Editing a minibinder against phosphoribosylpyrophosphate synthetase

The site on this Candidatus Muproteobacteria protein posed a problem of mixed chemistry. A loop bearing proline and tyrosine offered nonpolar rings and exposed backbone, but acidic side chains lay on either side. A binder had to cover the rings while accommodating the nearby charges.

Target sequence: MDVMSVNRYETVTEAVQALKARGYAIAFEPVHAGLFDPQRGTIVDAPALQLVEFHRFEGETDPDDMAVIYVFEARDGRRGYVIDAYGPYADPLLGELLTRLGAGASP

Starting binder, 91 residues: SRRRRLRRAARLAREHAEYLEEEMAGEVSPAVRAQMLRNFAAWLERLLARGDDDPLDRYFDLDEGRSPADVYREFEAARRAHRRRLRRLAQ

The starting design met the target through its second and fourth helices. All structures and binding changes here were computed, and none was measured at the bench. Each mutant was compared with the parent sequence, the best design up to that point.

Mutant 1. With N to R at position 39, the binder ended up far weaker in the prediction. In helix 2, N39 had rested against target P88 and hydrogen-bonded to the backbone of target A90. The mutant could not be placed reliably on the target. Arginine can also form hydrogen bonds, but it was probably too long for a spot so close to the target's main chain.

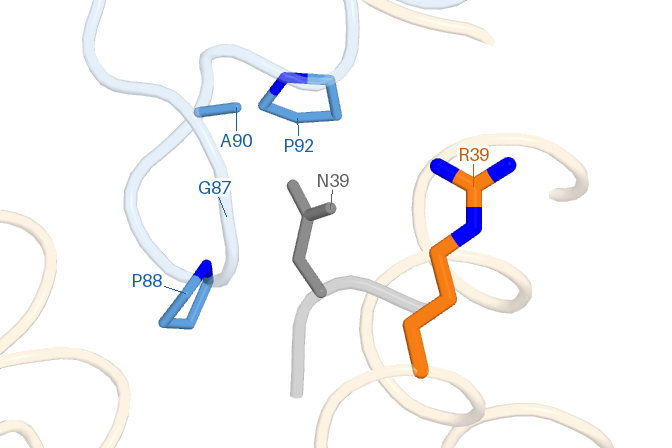
N to R at position 39, overlaid on the parent pose near target G87, P88, A90 and P92, with the old side chain gray, the new one orange and target residues blue. In every panel, a dashed line is a polar contact in that particular model; some don't hold up in repeat predictions, and the text doesn't count them.

Mutant 2. Swapping V to W at position 32 left a much weaker predicted binder. V32, in helix 2, had lain against target E96, and with tryptophan the binding arrangement became uncertain. The indole may have needed more room than the facing target helix allowed.

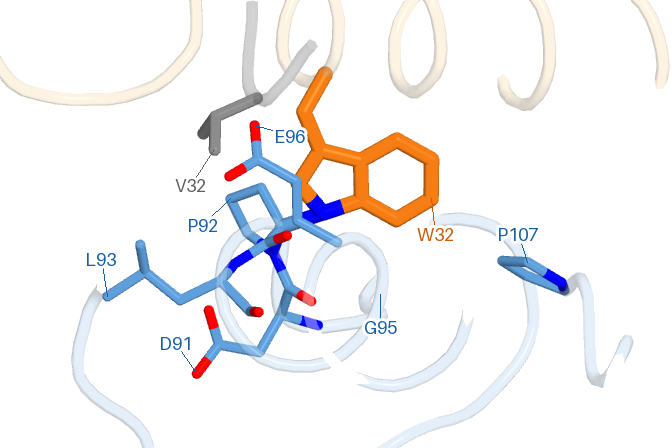
V to W at position 32, beside target P92, L93, G95 and E96.

Mutant 3. Here R to K at position 85 kept predicted binding about steady. From helix 4, R85 had formed a salt bridge with target D65 and a hydrogen bond to the backbone of target D64. Lysine only grazed D65, while binder V32 picked up contact with target L93. Arginine's particular bonds seemed dispensable, at least with the positive charge retained. The edit was not kept.

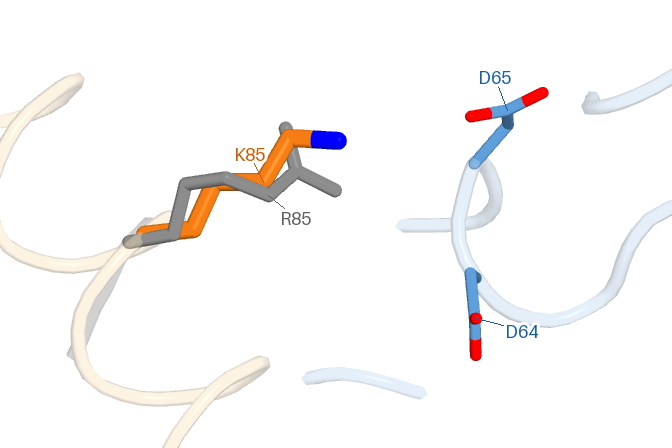
R to K at position 85, beside target D64 and D65.

Mutant 4. After M to T at position 36, the binder came out weaker in the model. M36, in helix 2, had leaned on the ring of target P92, and the mutant had no dependable docked position. Threonine is shorter and more polar, so it probably could not cover the proline as methionine had. Its branched side chain also suits helices less well.

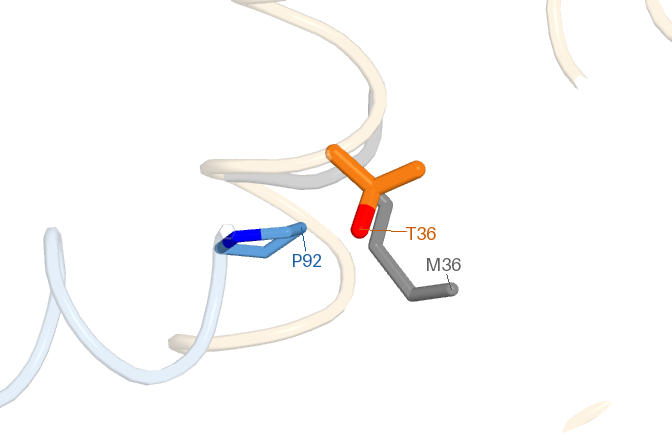
M to T at position 36, beside target P92.

Mutant 5. Exchanging W for D at position 43 made the expected binding far weaker. W43 had extended from helix 2 over target P88 and Y89. No trustworthy complex emerged with aspartate. The likely cause was the replacement of a broad aromatic surface with a small charged group, which is costly to bury against nonpolar rings.

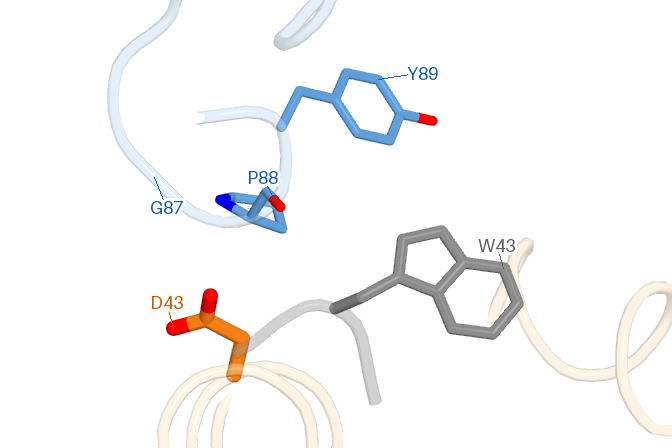
W to D at position 43, overlaid on the parent pose near target G87, P88 and Y89.

Mutant 6. The edit F to H at position 75 sharply lowered predicted binding. F75 had met the same target rings, P88 and Y89, from helix 4, and the mutant's placement was doubtful. Histidine kept a flat ring, but a smaller and more polar one, suggesting that this patch needed hydrophobic surface as well as aromatic shape.

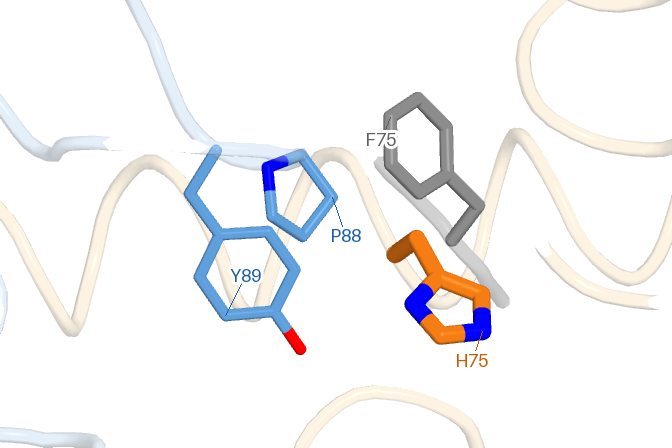
F to H at position 75, beside target P88 and Y89.

Mutant 7. With Q to E at position 91, the binder was predicted to bind much like the parent sequence. Neither side chain at this C-terminal position held a lasting contact with the target. Elsewhere, binder L89 gained contact with target V12, and binder H82 no longer pressed against target D64. The new charge presumably stayed in solvent, and the edit was set aside.

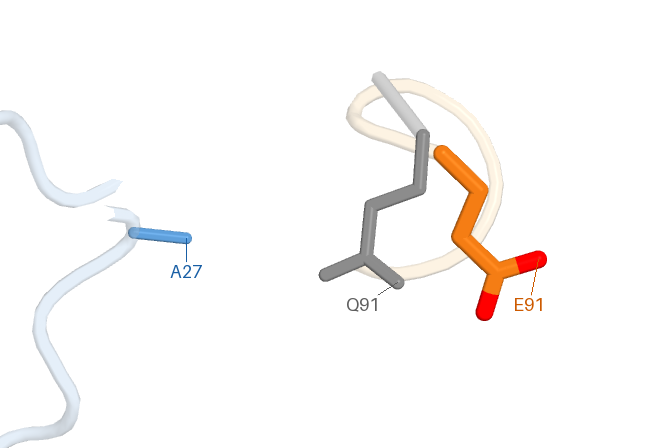
Q to E at position 91, with target A27 nearby.

Mutant 8. Swapping R to E at position 79 left the binder far weaker by prediction. R79, in helix 4, had lain along target Y89, and the glutamate mutant found no well-defined pose. Arginine's long chain and flat, positive tip suit a tyrosine ring. Glutamate offered less of that surface and may also have been repelled by nearby target D91.

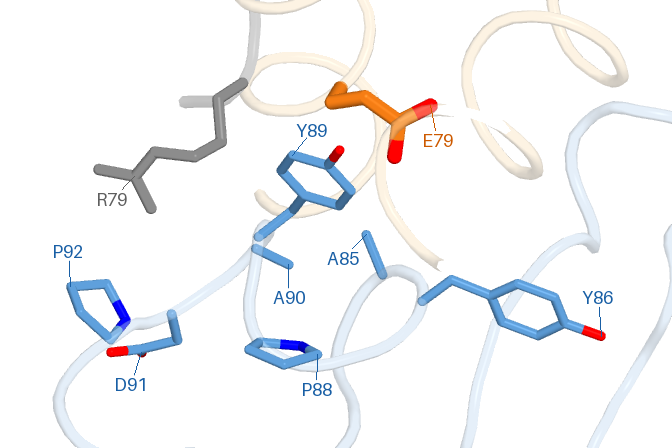
R to E at position 79, beside target P88, Y89, A90 and D91.

Mutant 9. At the same site, R to Y at position 79 greatly lowered computed binding. Again no reliable complex formed to show what replaced arginine's contact with target Y89. Since a neutral aromatic residue fared poorly too, repulsion alone could not explain both mutants. The position appeared to favor arginine's positive charge, its flexible reach, or both.

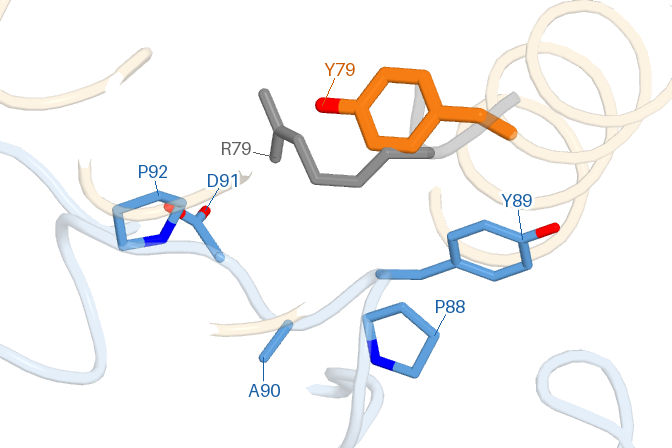
R to Y at position 79, beside target P88, Y89, D91 and P92.

Mutant 10. With Q to R at position 35, the binder ended up stronger in the prediction. Q35, in helix 2, had touched only target P92. Arginine kept that contact, lay along target G95 and E96, and hydrogen-bonded to the G95 backbone and to target T99. Binder V32 also gained target L93 and binder A90 gained target V16, while binder A31 lost target E96. The longer side chain apparently reached polar partners farther along the target helix. This mutant became the parent sequence.

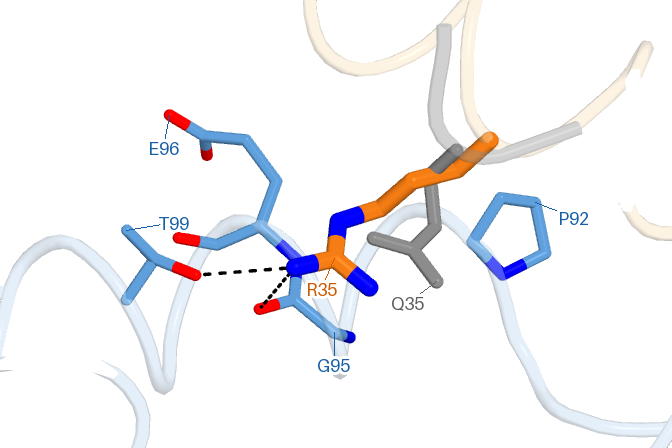
Q to R at position 35, beside target P92, G95, E96 and T99.

Mutant 11. Replacing R with L at position 46 left an about equally good predicted binder. In the new parent sequence, R46 of helix 2 had formed a salt bridge with target D64 and rested on target P88. Leucine lost the bridge and only brushed P88, and binder W43 also lost its P88 contact. The bridge may have contributed little, as is common for exposed ion pairs. R46 was retained.

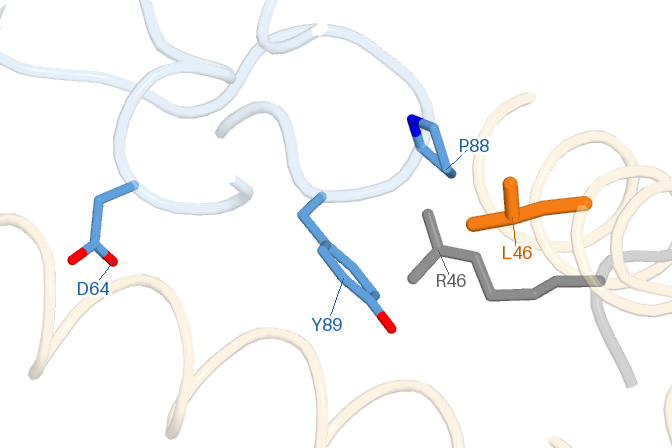
R to L at position 46, beside target D64, P88 and Y89.

Mutant 12. Here A to K at position 42 held expected binding roughly level. A42, in helix 2, had only skimmed target P88. Lysine made fuller contact with that ring, while binder A90 lost touch with target V16. There seemed to be room for a longer side chain but no net benefit, so the edit was dropped.

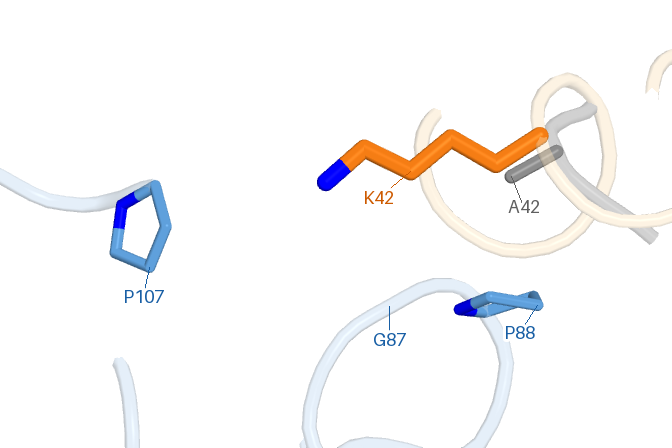
A to K at position 42, beside target G87, P88 and P107.

Mutant 13. After H to L at position 82, the modelled binder was far weaker. H82, in helix 4, had sat against target D64 and Y89 and hydrogen-bonded to the D64 backbone. The mutant could not be docked with any certainty. Leucine has neither a hydrogen-bonding side chain nor a flat ring, and it probably fitted poorly where polar backbone met tyrosine.

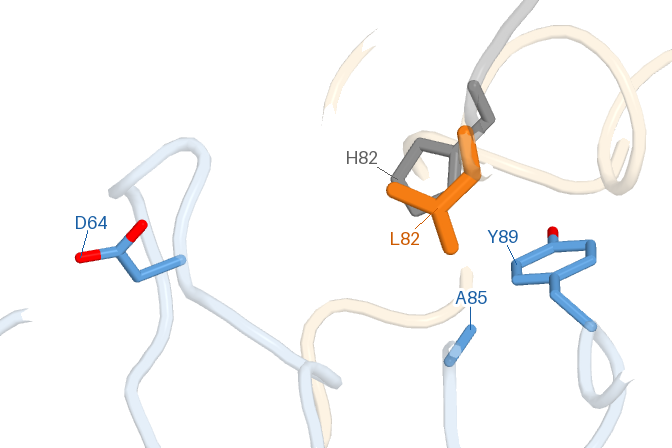
H to L at position 82, beside target D64, A85 and Y89.

Mutant 14. Swapping Y to E at position 72 left a far weaker predicted binder. Neither residue at this helix 4 position touched the target consistently, so the contacts did not explain the loss. One possibility was that tyrosine supported the binder's own fold near F75.

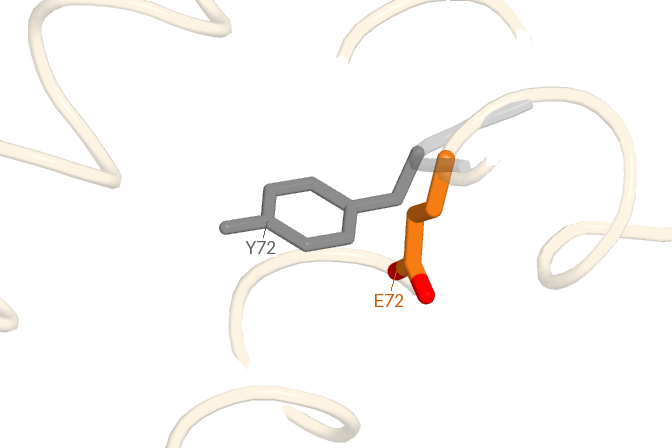
Y to E at position 72, with no target residue close enough to be drawn.

Mutant 15. The edit L to E at position 86 lowered predicted binding by a wide margin. L86, in helix 4, had nestled against target A67, I83 and A85, a nonpolar patch on the strands. With glutamate the pose was unresolved. A carboxylate there would probably shed water without finding a partner, and it would sit near several target aspartates.

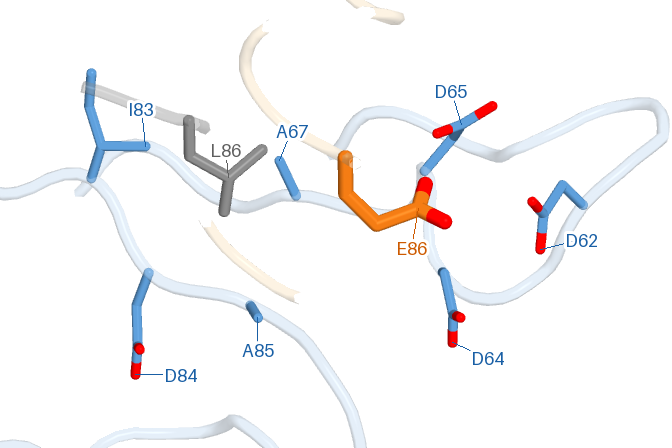
L to E at position 86, overlaid on the parent pose near target D64, A67, I83, D84 and A85.

Mutant 16. With H to V at position 16, the binder came out stronger in the model. This helix 1 position made no persistent target contact before or after. Binder W43 lost contact with target P88, and binder R83 lost a salt bridge with target D84, so the interface contacts did not account for the gain. Valine may have improved packing within the binder. The edit was carried forward, joining R35 in the parent sequence.

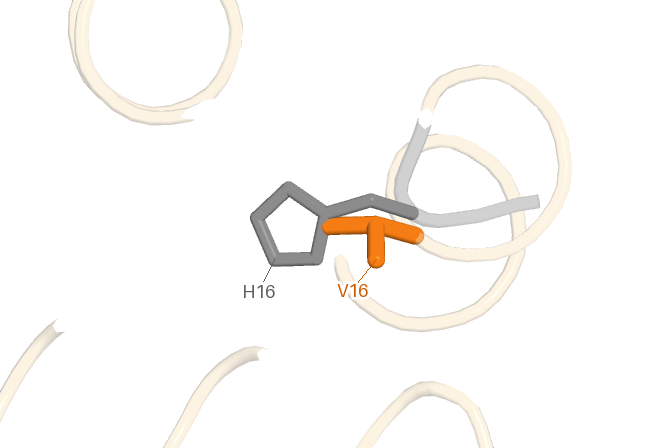
H to V at position 16, with no target residue close enough to be drawn.

Mutant 17. Changing D to G at position 54 left the binder about as good as the parent sequence in the prediction. Neither residue in this loop engaged the target, although binder R46 gained some contact with target D64. The loop apparently tolerated glycine's flexibility, and the edit was not adopted.

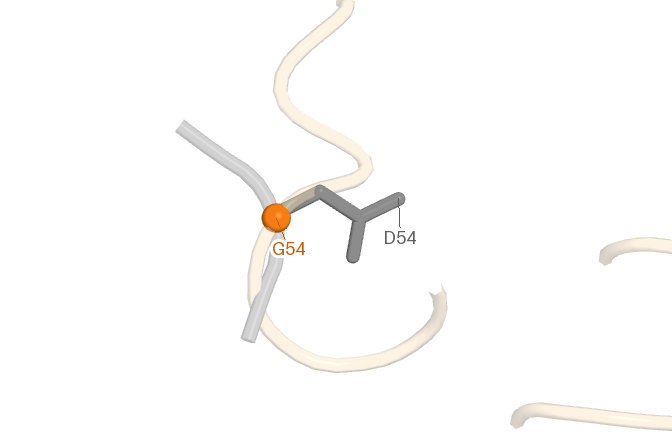
D to G at position 54, with no target residue close enough to be drawn.

Mutant 18. Here N to D at position 39 lowered predicted binding. Aspartate still touched target P88 from helix 2 but lost the hydrogen bond to the backbone of target A90. Binder R79 gained hydrogen bonds to the backbone of target P88 and A90 and contact with target P92, while binder L86 lost target I83. Aspartate matches asparagine in size but is charged and cannot donate a hydrogen bond. Together with the arginine mutant, this suggested a need for a compact, neutral amide.

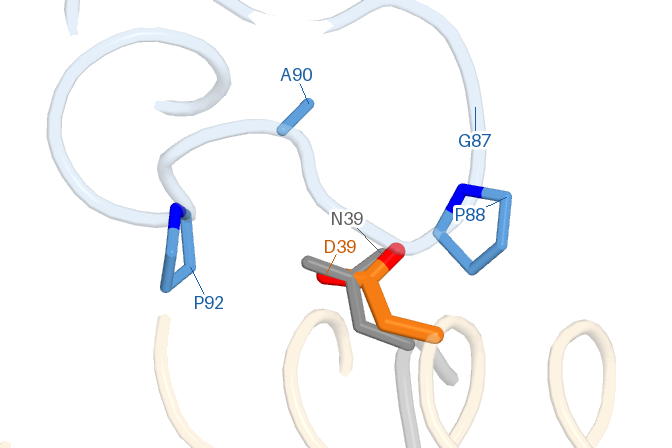
N to D at position 39, beside target G87, P88, A90 and P92.

The best design overall was mutant 16, carrying Q to R at position 35 and H to V at position 16. It was predicted to bind far better than the starting design, with a confidently modelled interface.

Final sequence: SRRRRLRRAARLAREVAEYLEEEMAGEVSPAVRARMLRNFAAWLERLLARGDDDPLDRYFDLDEGRSPADVYREFEAARRAHRRRLRRLAQ

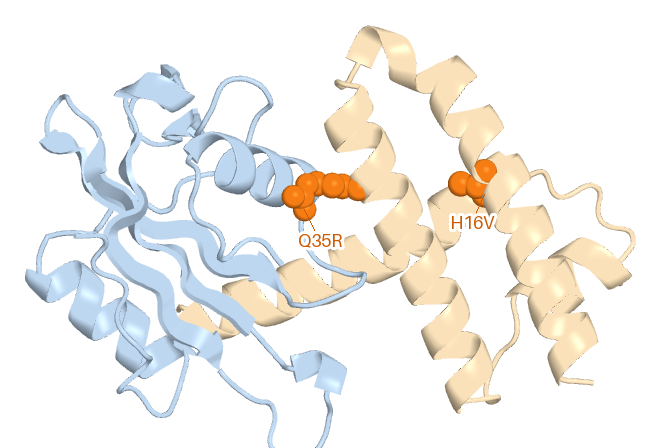
The final complex, with the target pale blue, the binder pale orange and the side chains that differ from the start as orange spheres.

The predictions favored a binder that enclosed the target's P88 and Y89 loop with large hydrophobic rings at binder positions 43 and 75, arginine at 79, and backbone hydrogen bonds from N39 and H82. Against the target helix beginning at P92, they favored a small nonpolar residue at binder position 32, a longer one at 36, and arginine at 35 reaching target G95 and T99. The patch of target A67, I83 and A85 suited binder L86. Away from the interface, valine was preferred to histidine at binder position 16 and tyrosine to glutamate at 72, for reasons the contacts did not reveal.

Binder positions 42, 46, 54, 85 and 91 tolerated the single edits tried. The changes to avoid, by these predictions, were acidic residues at binder positions 39, 43, 79 and 86, extra bulk at 32 or 39, smaller and more polar side chains at 36 or 75, tyrosine at 79 and leucine at 82.